A nanobody against a bacterial cupin domain-containing protein

A loop phenylalanine, surrounded by nanobody side chains, was the landmark of this site on our target, a bacterial cupin domain-containing protein. Every structure and outcome here came from computation, with nothing measured at the bench.

The target sequence: MPHSIAADARHETGHIFAPSGHATDQELIEILASHDGMRIERIVSHGQCSPDGFWYDQDEDEWVLLLSGAAAIAFACDESLQELKPGDYLLIPAGKRHRVAWTSPQEATVWLAIFSSQPLIATKQAEK

The starting nanobody: EVQLVESGGGLVQAGGSLRLSCVASGIGANSNIAAWYRQPPGNERDWVATINYRGTLYADSVKGRFTVSRDNAKNTLYLQMNSLEPEDTATYYCWDSYRYIWGQGTLVTVSS

Numbering ran sequentially along each chain, without an antibody scheme. That phenylalanine, target Phe54, met the binder's Ala34 in CDR1, Thr50 in CDR2, and Trp95 and Ser97 in CDR3. Each step mutated the current lead, the best design up to that point.

1. Let's talk about glycine in place of Tyr100 in the binder's CDR3. The tyrosine lay against target Glu27, Gln48, Cys49, Tyr56 and Val100, hydrogen-bonding to Tyr56. The mutation badly hurt predicted binding and was dropped. No reliable binding arrangement emerged, probably because glycine left that space unfilled.

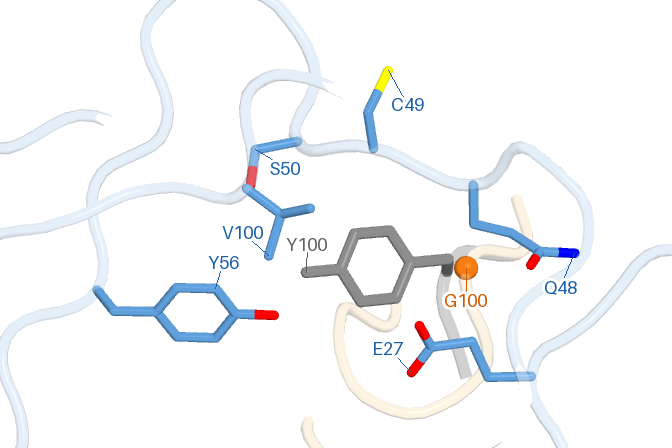
Glycine in place of Tyr100, overlaid on the earlier pose, with the old residue gray, the new orange, and target residues including Glu27, Gln48 and Tyr56 blue. These views use one predicted model apiece and draw its polar contacts as dashes; some don't hold up in repeat predictions, and the text doesn't count them.

2. This step put leucine in place of the binder's Thr50, which touched target Phe54, and valine in place of CDR3's Tyr98, which touched target Ile29. Introducing both sharply lowered predicted binding, so neither stayed. The complex could not be modelled with confidence, and either mutation might have been responsible.

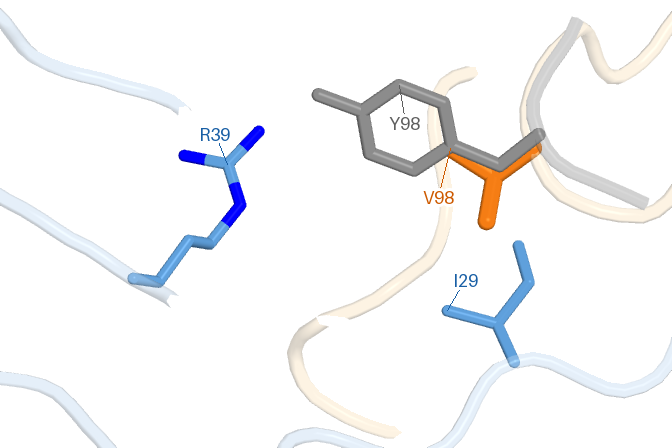
Valine in place of Tyr98, overlaid on the earlier pose near target Ile29 and Arg39.

3. We assessed threonine in place of Tyr100 with leucine in place of Ile101. These CDR3 residues had contacted the target's Glu27 and Tyr56 patch and its Gln26, respectively. The variant was predicted to fall far short of the current lead and was discarded. Its placement was uncertain; threonine may have been too short, though the leucine could also have contributed.

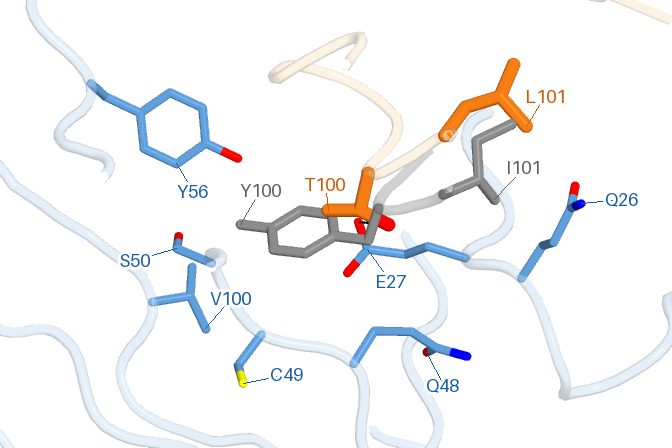
Threonine and leucine in place of Tyr100 and Ile101, near target Gln26, Glu27 and Tyr56.

4. Next came leucine alone in place of binder Tyr100, whose ring reached target Gln48, Cys49 and Tyr56. It greatly weakened computed binding and was rejected. No dependable pose was found, suggesting that hydrophobicity was not enough and that leucine's branched shape fitted poorly.

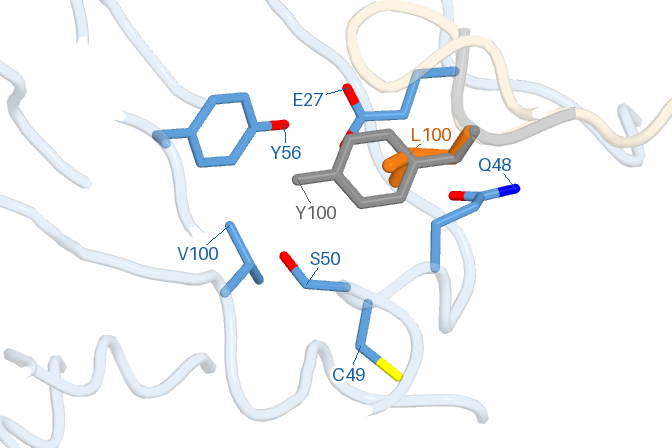
Leucine in place of Tyr100, overlaid on the earlier pose near target Gln48, Cys49 and Tyr56.

5. CDR3 then received valine in place of Trp95 and glycine in place of Ser97. The tryptophan had covered target Pro51 and Phe54; the serine had touched Phe54 and Tyr56, with a backbone hydrogen bond to the latter. Predicted affinity went steeply down, and the current lead stood. The binder had no convincing placement, perhaps through lost aromatic packing, a looser loop, or both.

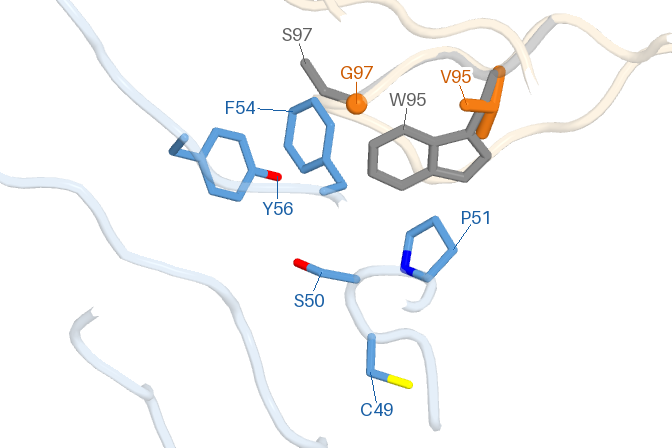
Valine and glycine in place of Trp95 and Ser97, overlaid on the earlier pose near target Pro51, Phe54 and Tyr56.

6. Methionine in place of binder Ser97 lengthened the side chain beside target Phe54 and Tyr56. Basically, it pushed predicted binding far downward, and serine stayed. Yet methionine kept the old contacts, and CDR2 gained others with target Asp57, Gly95 and Arg97. The contacts did not explain the loss.

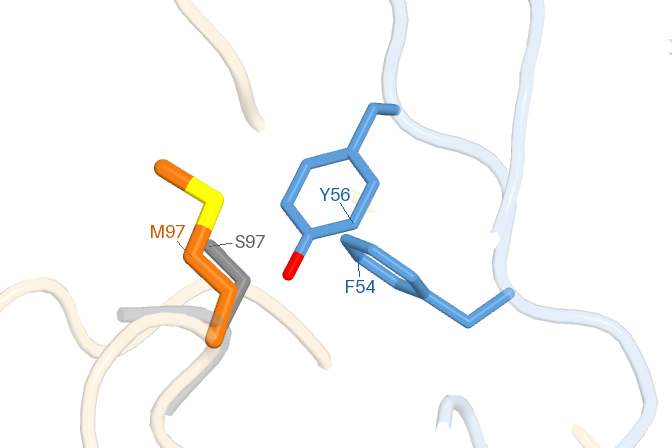
Methionine in place of Ser97, beside target Phe54 and Tyr56.

7. Let's turn to isoleucine in place of Ala34, the CDR1 residue resting on target Phe54. It hurt modelled binding severely and was set aside. No trustworthy complex emerged; a space that suited a methyl group probably could not take the extra bulk.

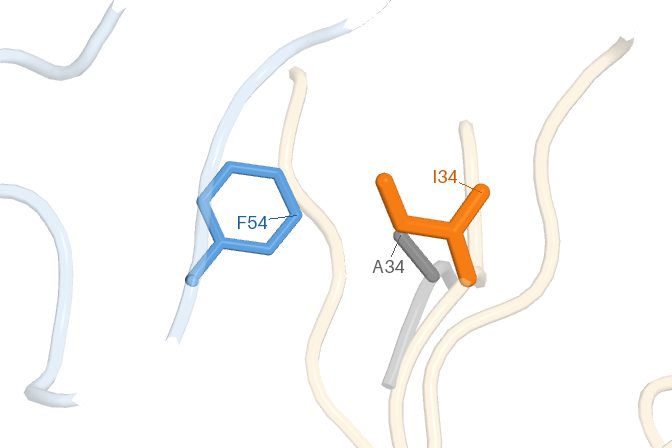
Isoleucine in place of Ala34, beside target Phe54.

8. Glycine in place of Tyr53 removed a CDR2 ring that had leaned on target Asp57, Gln58 and Asp59. Introducing it raised predicted binding, and this variant became the current lead. Glycine only grazed the aspartates, while binder Arg54 settled against target Gln58, Asp59 and Gly95. The bulky ring may have crowded this polar, acidic loop.

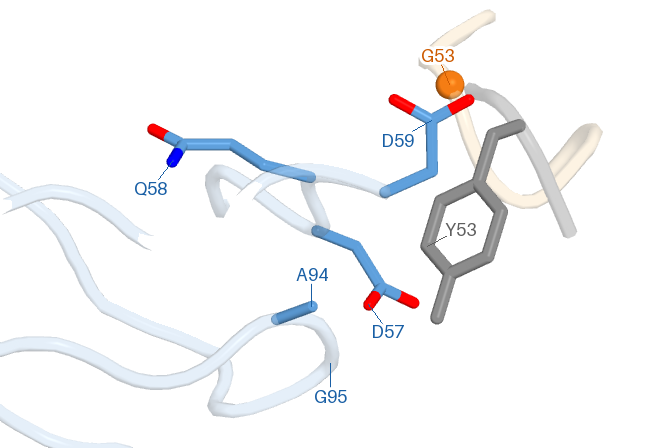
Glycine in place of Tyr53, near target Asp57, Gln58, Asp59 and Gly95.

9. We assessed arginine in place of Tyr98, CDR3's contact with target Ile29. The binder was predicted to outperform the current lead and replaced it. Arginine still touched Ile29 and added a salt bridge to target Glu41, while binder Ala35 reached target Phe54. The new charge pair plausibly outweighed repulsion from nearby target Arg39.

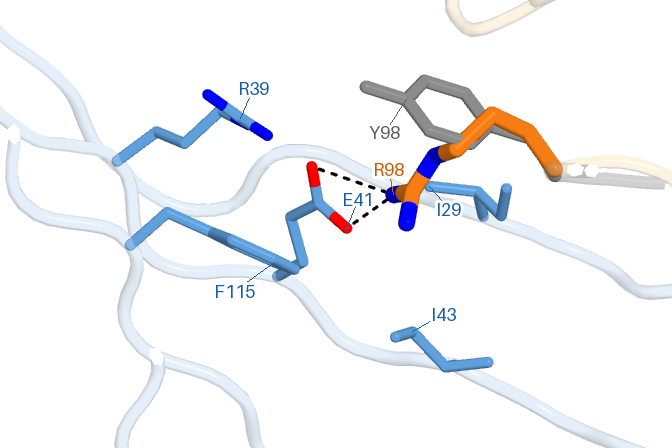
Arginine in place of Tyr98, near target Ile29, Arg39 and Glu41.

10. Phenylalanine went in place of Asn30, a CDR1 residue that touched target Ile29 and Ile31 and by now hydrogen-bonded to Ile29's backbone. The mutation weakened predicted binding and was not kept. The ring found no lasting contact, suggesting that a polar link to the backbone served better here than hydrophobic bulk.

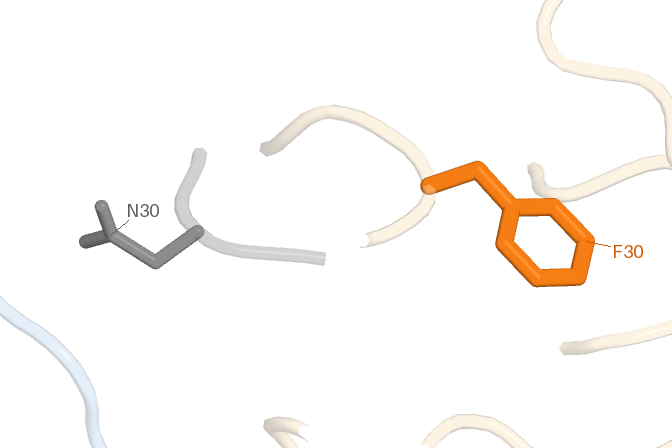
Phenylalanine in place of Asn30, with the old binder overlaid on the new pose and no target residue close enough to draw.

11. Proline in place of binder Ser97 revisited the contact with target Phe54 and Tyr56. The affinity prediction came back far lower, so serine remained. Proline preserved the local contacts, backbone hydrogen bond included, and binder Ile33 and Arg99 gained packing. However, binder Asn30 lost target Ile29, and binder Ala34 lost target Phe54. A stiffer CDR3 may have shifted how CDR1 sat.

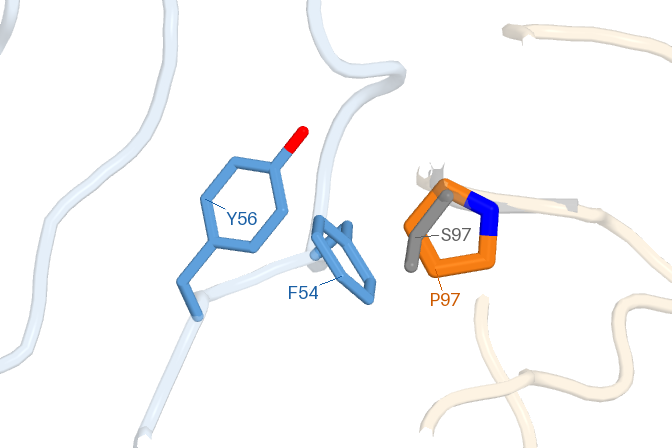
Proline in place of Ser97, beside target Phe54 and Tyr56.

12. Aspartate in place of Arg54 reversed a CDR2 charge. The arginine had formed a salt bridge with target Asp57 and touched Gln58, Asp59 and Gly95. Basically, predicted binding went almost nowhere, and the current lead kept its arginine. Aspartate made no persistent contact, so those interactions apparently contributed little overall.

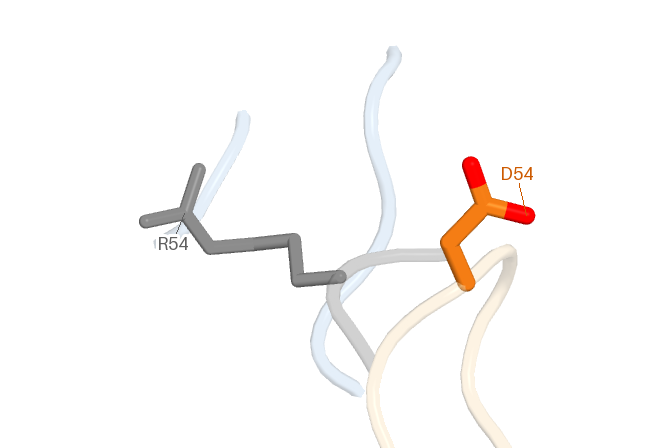
Aspartate in place of Arg54, with the old binder overlaid on the new pose and no target residue near enough to show.

13. Let's talk about glutamate in place of CDR2's Leu57, together with methionine in place of CDR3's Tyr100. The leucine had rested on target Arg97; the tyrosine had touched target Glu27, Gln48 and Cys49 and hydrogen-bonded to Tyr56. The pair helped predicted binding, and both were carried forward. Glutamate formed a salt bridge with Arg97. Methionine gave up the hydrogen bond but kept the packing and reached target Val100, perhaps because its flexible, unbranched chain fitted where leucine had not. Neither mutation could be credited alone.

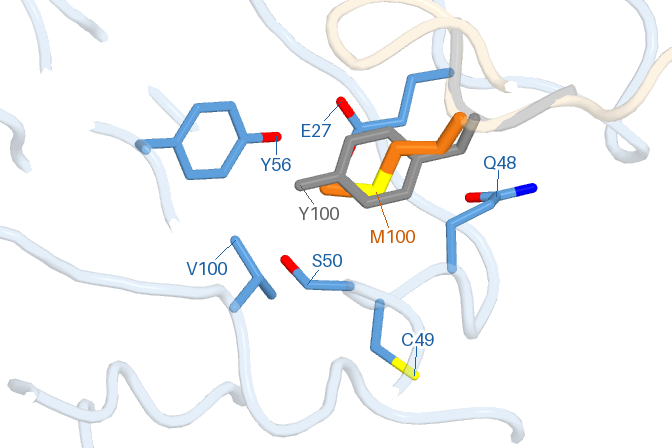
Methionine in place of Tyr100, near target Glu27, Gln48, Cys49 and Val100.

14. This step put proline in place of binder Thr50, beside target Phe54, and phenylalanine in place of binder Arg98, the partner of target Ile29 and Glu41. Introducing them lowered computed binding, and both were dropped. Each only brushed the target, and binder Tyr37 lost its hydrogen bond to target Pro51's backbone. The missing Glu41 salt bridge or distortion by proline could have been responsible.

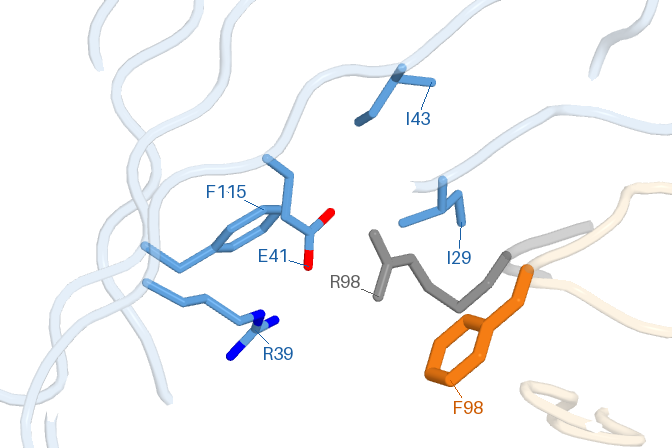
Phenylalanine in place of Arg98, near target Ile29, Arg39 and Glu41.

15. We assessed proline in place of binder Ala34, which sat against target Phe54. In the prediction it underperformed the current lead, which was retained. Proline still touched Phe54, but binder Ala35 no longer did. Binder Val2 and Arg99 lost hydrogen bonds to target Gln26, although Arg99 picked up target Ile29. The larger, constrained residue may have disturbed the binder's seating.

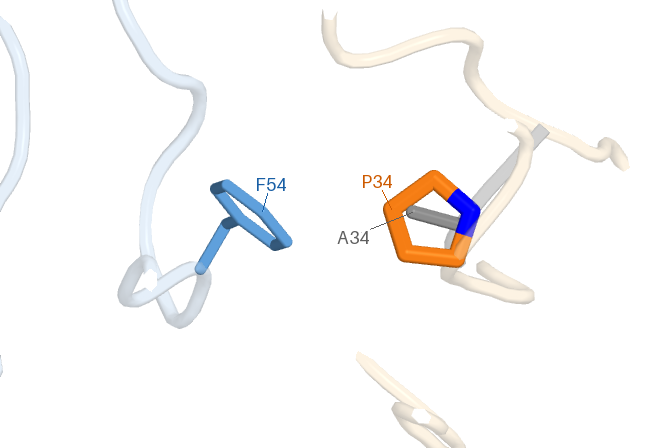
Proline in place of Ala34, beside target Phe54.

16. Leucine went in place of both Asn30 and Arg98 in the binder. Both had touched target Ile29, with asparagine bonding to its backbone and arginine pairing with target Glu41. The mutations weakened predicted binding and were left out. Leu98 kept Ile29 without the salt bridge, and Leu30 made no stable contact. At target Phe54, binder Ile33 took over from Ala34 and Ala35. Losing either polar link might have explained the decline.

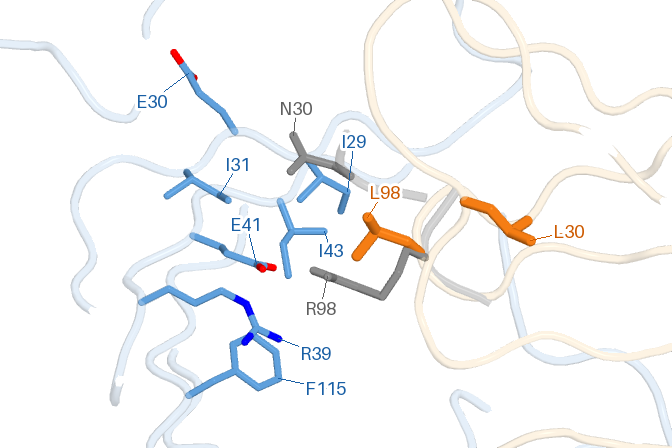
Leucines in place of Asn30 and Arg98, near target Ile29, Ile31 and Glu41.

The best design overall came from step 13, carrying Gly53, Glu57, Arg98 and Met100. It was predicted to bind far better than the start, with a confidently modelled interface.

Its sequence: EVQLVESGGGLVQAGGSLRLSCVASGIGANSNIAAWYRQPPGNERDWVATINGRGTEYADSVKGRFTVSRDNAKNTLYLQMNSLEPEDTATYYCWDSRRMIWGQGTLVTVSS

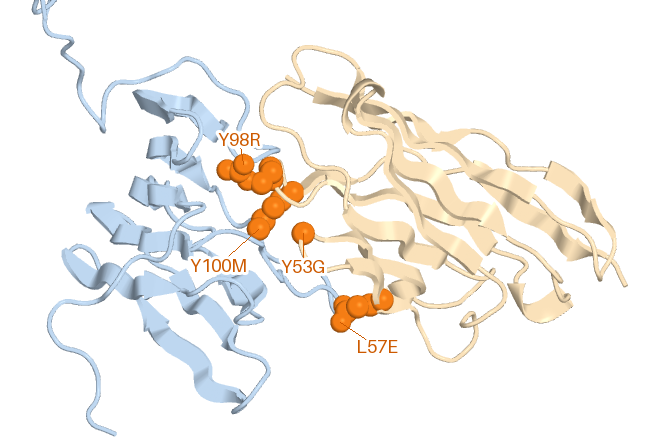
The whole final complex, with the target pale blue, the binder pale orange and side chains that differ from the start as orange spheres.

So what did this target want? The predictions favored a close fit around target Pro51, Phe54 and Tyr56: small binder residues at Ala34 and Ser97, alongside Thr50, aromatic Trp95 and hydrogen-bonding Tyr37, although those last three were never changed alone. Binder position 100 suited tyrosine or, in company with Glu57, methionine.

Around that core, they favored glycine at binder 53 and polar partners elsewhere: Arg98 for target Glu41, Asn30 for target Ile29's backbone, and possibly Glu57 for target Arg97. Charge at binder 54 seemed to matter little. In the binder, they argued against glycine or leucine at 100, isoleucine or proline at 34, methionine or proline at 97, and probably hydrophobic replacements for Asn30 and Arg98.